Interviewer: Which surface does this 90-residue minibinder cover on its target, an HI0074-family nucleotidyltransferase substrate binding protein?

The target sequence: MESKDVRWEQRFSNFNKALLKLSEAVDRIRKDFPIDEDGKIDTDQFLDDILKEGLIQRFEYTHELAWNVMKDFLSNAGNTGIYGSKDATREAFASGLIGSGELWMDMIKSRNKTSHTYNEETADEIFLKIMNQYISEFILFQEKMEKLKSQN

The starting binder: QNPASAAALLEELREYLKRTGVMTAEDFDELVENGDYLDLAAYLLYYYEDLLEDLGDPNDEDVQEAERKYRAFLEEFGITEEDVEEFINR

The two are predicted to dock like this:
Amino acid sequence: MESKDVRWEQRFSNFNKALLKLSEAVDRIRKDFPIDEDGKIDTDQFLDDILKEGLIQRFEYTHELAWNVMKDFLSNAGNTGIYGSKDATREAFASGLIGSGELWMDMIKSRNKTSHTYNEETADEIFLKIMNQYISEFILFQEKMEKLKSQN
Amino acid sequence: QNPASAAALLEELREYLKRTGVMTAEDFDELVENGDYLDLAAYLLYYYEDLLEDLGDPNDEDVQEAERKYRAFLEEFGITEEDVEEFINR
Repeated sequence: MESKDVRWEQRFSNFNKALLKLSEAVDRIRKDFPIDEDGKIDTDQFLDDILKEGLIQRFEYTHELAWNVMKDFLSNAGNTGIYGSKDATREAFASGLIGSGELWMDMIKSRNKTSHTYNEETADEIFLKIMNQYISEFILFQEKMEKLKSQN
Repeated sequence: QNPASAAALLEELREYLKRTGVMTAEDFDELVENGDYLDLAAYLLYYYEDLLEDLGDPNDEDVQEAERKYRAFLEEFGITEEDVEEFINR
């Protein structure tokens, strides 16, 4: 068994680094693209393929770390036997680690679509979801886990 | 099992699971070092099932690859599908 420095806290440190890099990309894109009154990116503009792929890769890595943080936290709390991101998401929602099971399930679907066979239409859709929906969920998850980490 | 065949398959799976985001290379190496092959089988099965559910097409190249990797692992290490189901439901 791990010491006081539990496995989920170590993985959470890496998640924080990944989320920082993703957030920096999101902020940079927001400066370069018009944002409507609802805070949404306009879908009609041409998107640089390198920019899209870079953002998606950062999302994929950030999500990978997030669900493994969920798995490690739940395992440390006695819920062992989580072997997939959907199980981790269900248990995380049931445990109050995340507020939107539906949106986190959508992240899994998006990640599965980008693994190694995706097209430009799929990439555009996922890019907009990252910018308009997913980034906020990662930040909420970060805030929740920071609170839990500080409670010991 | 043939040690060279097993080692080659494990290296292939290491790269596959890293590339697909199922686990890090470090987590993979830990499972292999500990001999946790039923845990590995469970990770492969769940990824295959999740991918099939999300993509909805058993003929999709990614779905077929996930199934092939799972079955090749079971065959190489002498694990039955019943072994995996009992392990998951323990």

Designer: It covers a largely helical, positively charged face. The binder's third helix lies across the target's loop residue Tyr83 and its helical Lys86, Asp87, Lys109 and Asn112, while the second helix pairs with target Arg7 and Arg11. All structures here are computed, so every effect on binding is a prediction rather than a measurement.

Interviewer: What do the binder mutations D50W and D62S do together?

Designer: Predicted affinity falls sharply. Binder Asp50 originally rests against target Lys86, and Asp62 against target His116, but this design cannot be placed reliably. A bulky tryptophan may suit the lysine less than an acid does, though either mutation could be responsible.

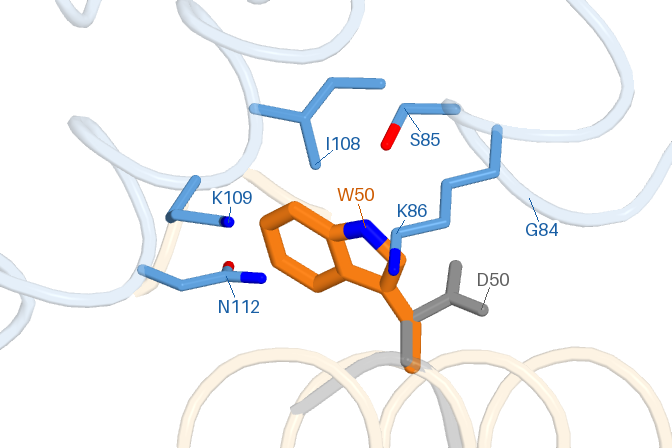
D50W overlaid on the earlier pose near target Lys86, Lys109 and Asn112, with the old side chain gray, the new one orange and target residues blue. Throughout, dashed lines are the polar contacts of just the one model drawn; a bond that most other predictions lack is treated as absent in the text.

Interviewer: How about E30T with Y46D?

Designer: That design ranks far worse than the start. Binder Asp46 forms a salt bridge with target Lys86, but Thr30 gives up the one to target Arg7. The binder also shifts, losing bonds to target Arg11, Tyr83 and Arg111, which one new charge pair apparently cannot offset.

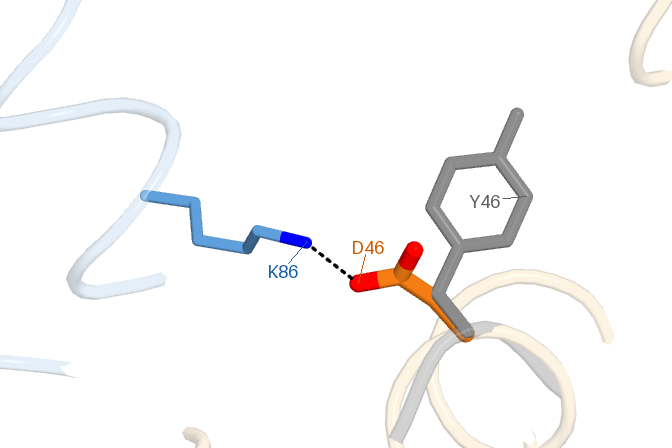
Y46D beside target Lys86, with the old binder superimposed on the new pose.

Interviewer: And V22G with A42V?

Designer: The modelled interface deteriorates. Binder position 22 only grazes the target before and after. Val42 meets target Tyr83 as alanine does, but binder Phe87 loses that ring. Crowding by valine or a looser glycine loop could be the cause.

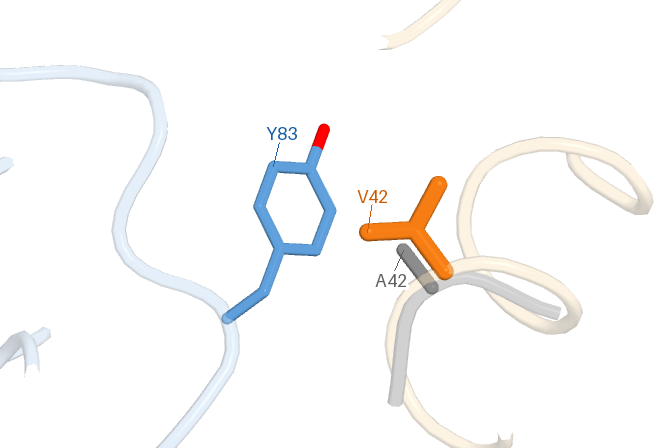
A42V next to target Tyr83.

Interviewer: What happens with Y46R and F87H?

Designer: Predicted affinity rises greatly, and this becomes the running best. Binder Arg46 keeps tyrosine's contacts with target Tyr83 and Asp87 and adds a salt bridge to that aspartate, despite the target's Arg90 nearby. Binder His87 hydrogen-bonds to Tyr83 where phenylalanine simply packs, and binder Ile88 joins in, although the bond from binder Thr20 to target Arg111 disappears. The mutations arrive together, so neither takes sole credit.

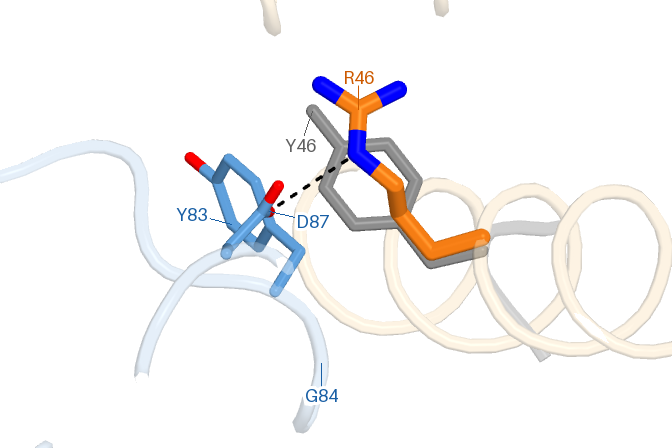
Y46R with target Tyr83, Gly84 and Asp87.

Interviewer: With both carried forward, what does D54E do?

Designer: It is expected to reduce affinity substantially. Binder Glu54 still reaches target Lys86 and Lys109, but lacks aspartate's hydrogen bond to target Asn112, and binder Leu51 and Leu55 lose Asn112 too. With charge unchanged, the extra methylene seems to spoil a close fit.

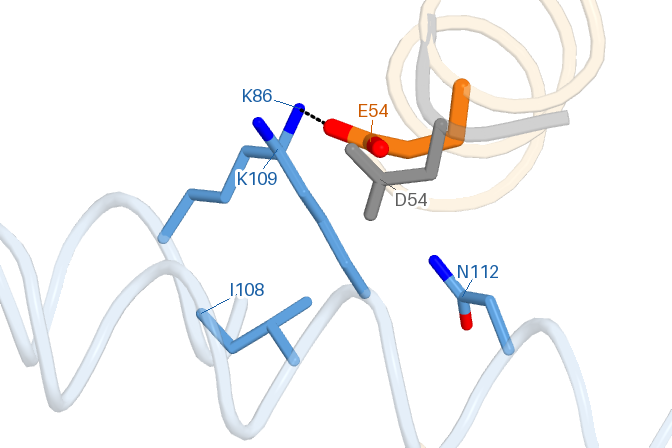
D54E among target Lys86, Ile108, Lys109 and Asn112.

Interviewer: What about D62E and I88K?

Designer: The design ranks worse. Binder Glu62 still touches target His116 without aspartate's hydrogen bond, while binder Asp60 picks one up. Lys88, like isoleucine, lies against target Tyr83. These small exchanges do not clearly explain the decline.

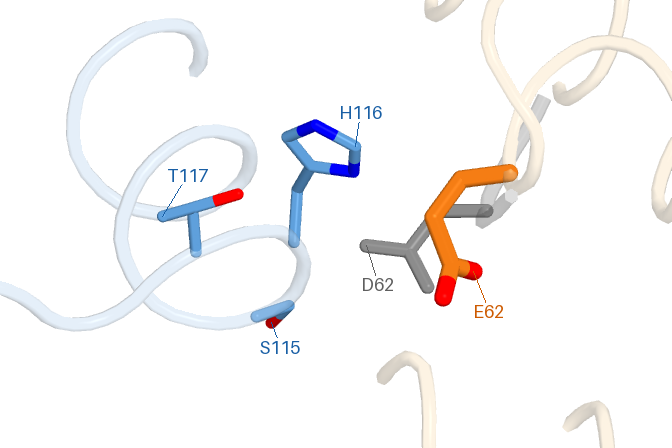
D62E near target Ser115, His116 and Thr117.

Interviewer: And N2S with R46Y?

Designer: Predicted affinity falls steeply. Binder Tyr46 still meets target Tyr83 and Asp87 but cannot form the salt bridge, and binder Leu55 parts from target Asn112. Since position 2 makes no lasting contact either way, losing the arginine is the likelier cause.

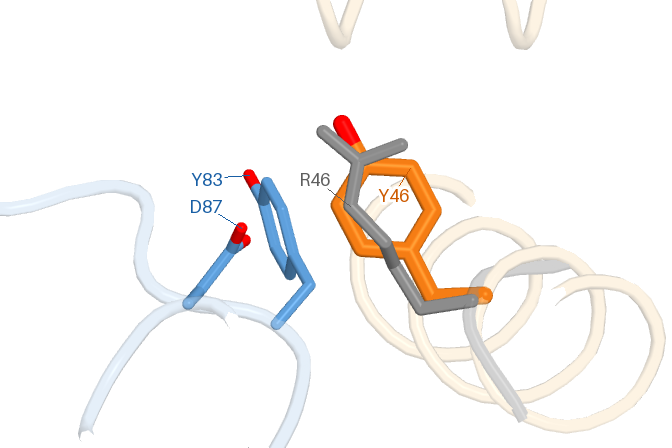
R46Y beside target Tyr83 and Asp87.

Interviewer: What does R90Q do at the binder's tail?

Designer: The ranking is about the same. The binder's Arg90 only brushes target Tyr83 in this model, and glutamine has no stable partner, so there seems little to lose. The mutation is not kept.

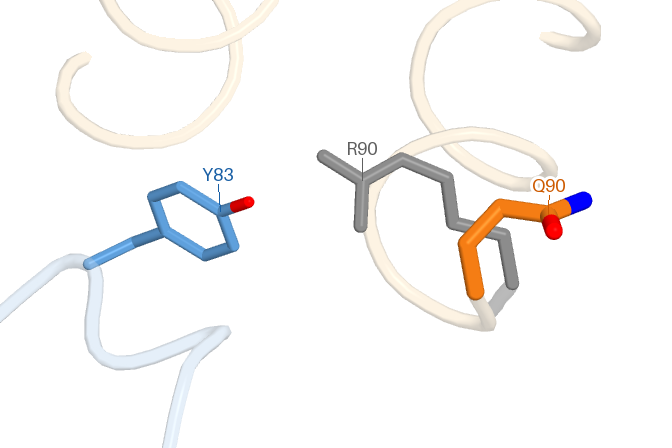
R90Q near target Tyr83.

Interviewer: How does Y43L fare?

Designer: The modelled interface deteriorates badly. Binder Leu43 still touches target Tyr83, but binder Asp39 loses both its packing and its hydrogen bond there. The broad aromatic side chain may organize this pocket in a way leucine cannot.

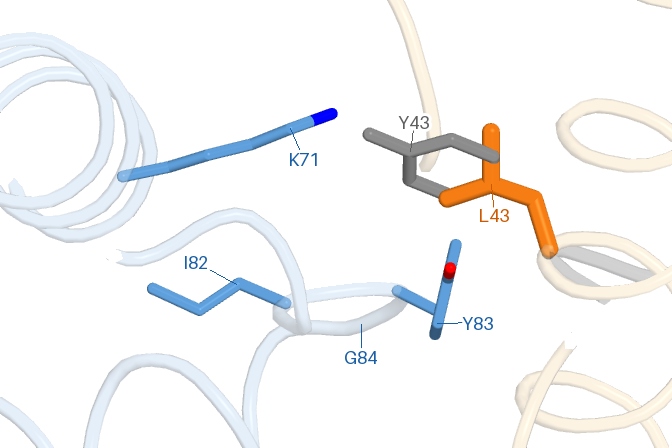
Y43L with target Lys71, Ile82, Tyr83 and Gly84.

Interviewer: What comes of R46M with D54W?

Designer: It ranks far worse, with no dependable binding arrangement. The new side chains cannot supply the salt bridges to target Asp87 and Lys86, a plausible explanation, though their effects cannot be separated.

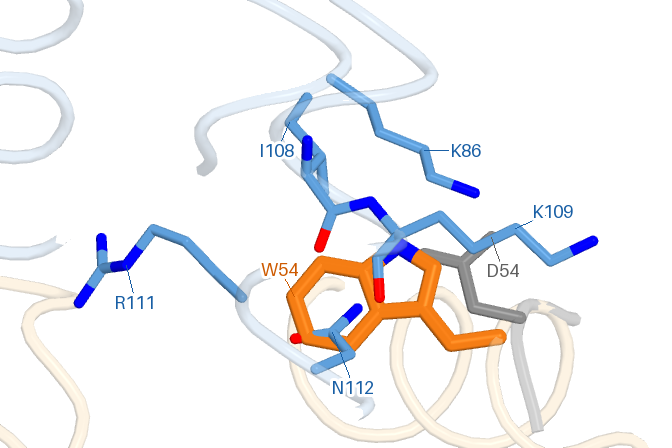
D54W overlaid on the earlier pose near target Lys86, Lys109 and Asn112.

Interviewer: And T24P, in a binder loop?

Designer: That is expected to enhance affinity, and it joins the running best. Binder Thr24 merely skims target Arg11 and Glu64, whereas proline settles against target Asn68. Its ring may also stiffen the loop in a useful shape. The gain comes even though binder Asp39 loses its hydrogen bond to target Tyr83.

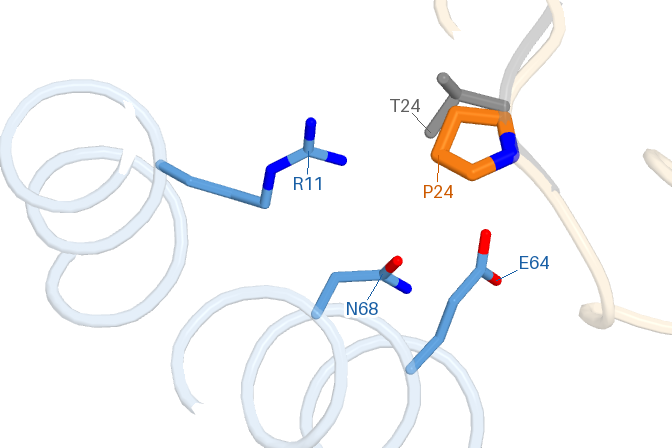
T24P among target Arg11, Glu64 and Asn68.

Interviewer: On that background, what does D62N do?

Designer: Predicted affinity holds level, so aspartate stays. Binder Asn62 no longer sits steadily against target His116, which suggests that this contact contributes little.

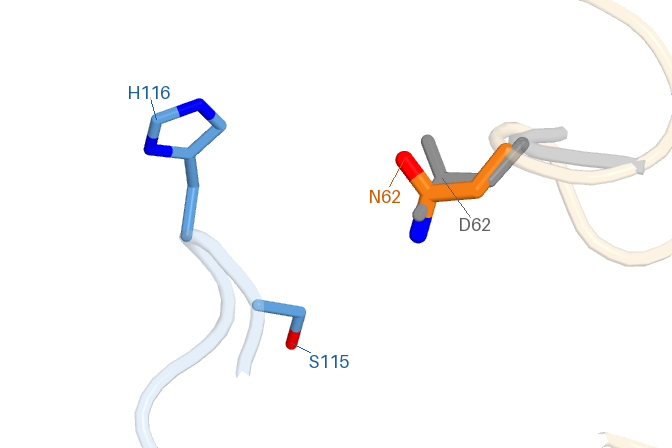
D62N near target Ser115 and His116.

Interviewer: What about A72E?

Designer: The modelled interface is essentially unchanged, and the mutation is left behind. Neither alanine nor glutamate engages the target from this spot on the binder's fourth helix.

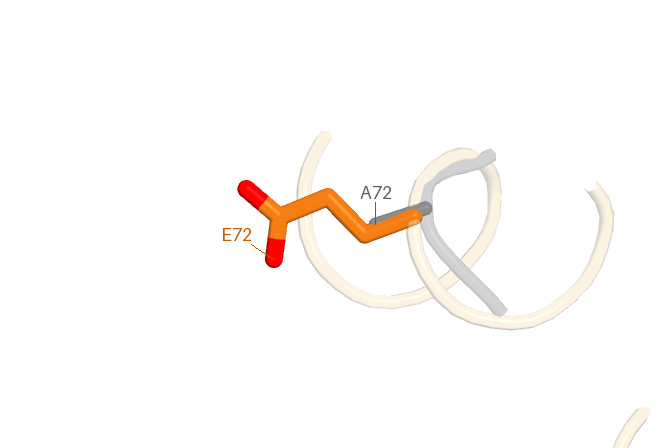
A72E, with no target residue close enough to draw.

Interviewer: And D27V with R46L?

Designer: Predicted affinity falls a long way, and the binder's placement becomes uncertain. In the running best, Asp27 pairs with target Arg11 and Lys71, and Arg46 with target Asp87. Hydrophobic replacements cannot make those salt bridges, and either loss may matter.

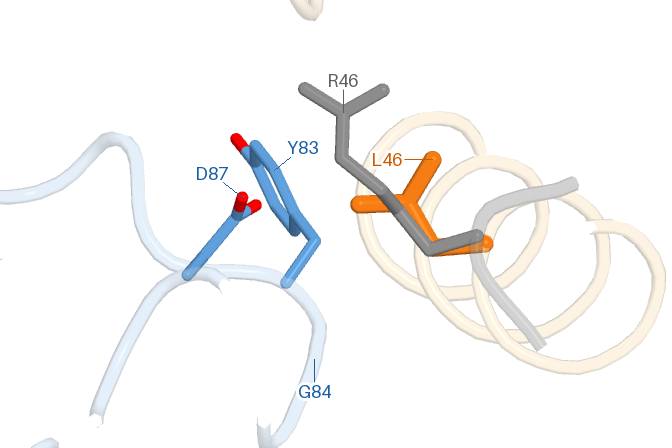
R46L with target Tyr83, Gly84 and Asp87.

Interviewer: How does H87L compare?

Designer: It ranks about equally, and histidine remains. Binder Leu87 trades a hydrogen bond to target Tyr83 for packing against it. That bond therefore looks replaceable, which further points to binder Arg46 as the source of the earlier large gain.

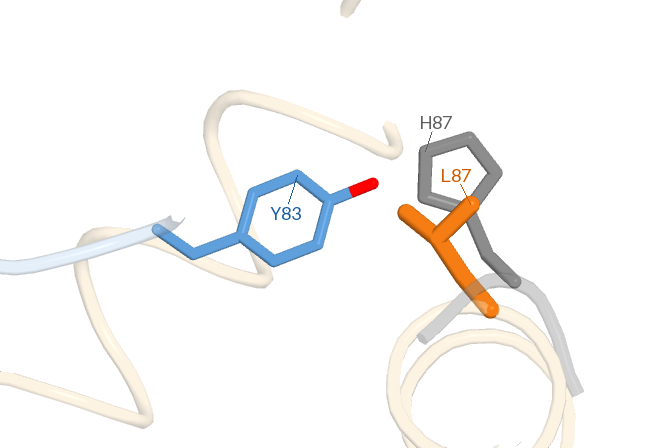
H87L beside target Tyr83.

Interviewer: What if D62N comes with E86A?

Designer: Expected affinity hardly moves, so neither is kept. Here binder Asn62 stays against target His116 and hydrogen-bonds to its backbone, while binder position 86 has no regular partner before or after. An added hydrogen bond need not bring a benefit.

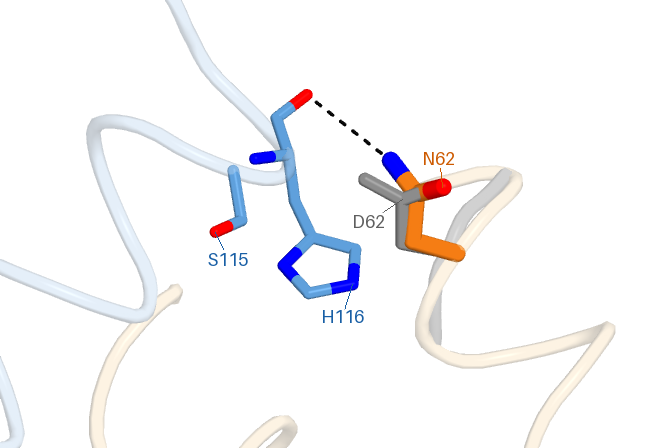
D62N alongside target Ser115 and His116.

Interviewer: And D54K with H87I?

Designer: That design ranks far worse and finds no convincing position on the target. Lysine puts a positive charge where binder Asp54 meets target Lys86 and Lys109, and isoleucine cannot make histidine's bond to target Tyr83. Since binder position 87 tolerates leucine, repulsion at 54 is the likelier cause, though it is not isolated.

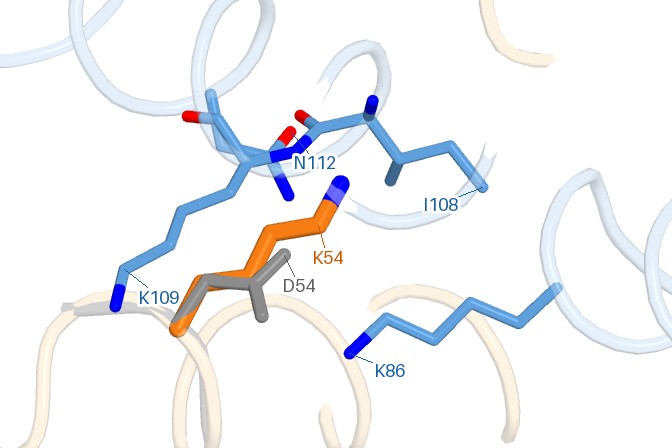
D54K overlaid on the earlier pose near target Lys86, Ile108, Lys109 and Asn112.

Interviewer: Which design is best overall?

Designer: The one carrying T24P, Y46R and F87H, which ranks far better than the start and has a confidently predicted interface.

Its sequence: QNPASAAALLEELREYLKRTGVMPAEDFDELVENGDYLDLAAYLLRYYEDLLEDLGDPNDEDVQEAERKYRAFLEEFGITEEDVEEHINR

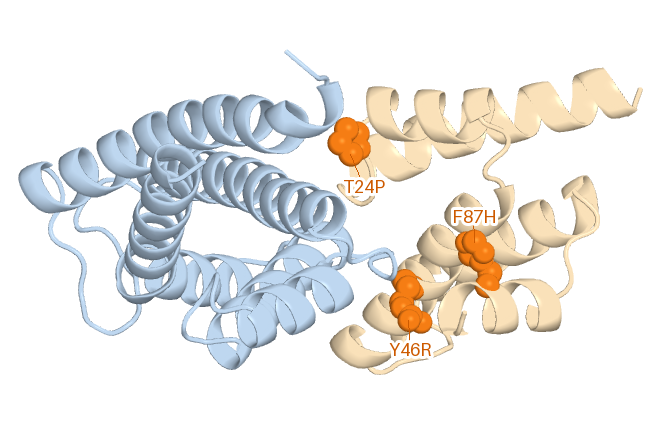
The whole final complex, with the target pale blue, the binder pale orange and the side chains changed by T24P, Y46R and F87H as orange spheres.

Interviewer: So what does this target want from a binder?

Designer: The predictions favor a pocket around target Tyr83, flanked by matched charges. In that pocket, binder position 43 prefers tyrosine to leucine, position 87 accepts histidine or leucine, and Ala42 and Ile88 add packing. Position 46 does best with arginine, which can lie against the ring while pairing with target Asp87.

Binder position 54 favors a short acid, aspartate, reaching both Lys86 and Asn112 on the target. Acids at binder positions 27, 30, 50 and 53 face the target's lysines and arginines, though none is tested alone. Proline at 24 adds a contact with target Asn68.

The predictions argue against lengthening binder Asp54 or swapping Tyr43 for leucine and, less directly, against replacing the paired charges with hydrophobic or oppositely charged side chains. Peripheral mutations such as D62N, A72E and R90Q are expected to matter little.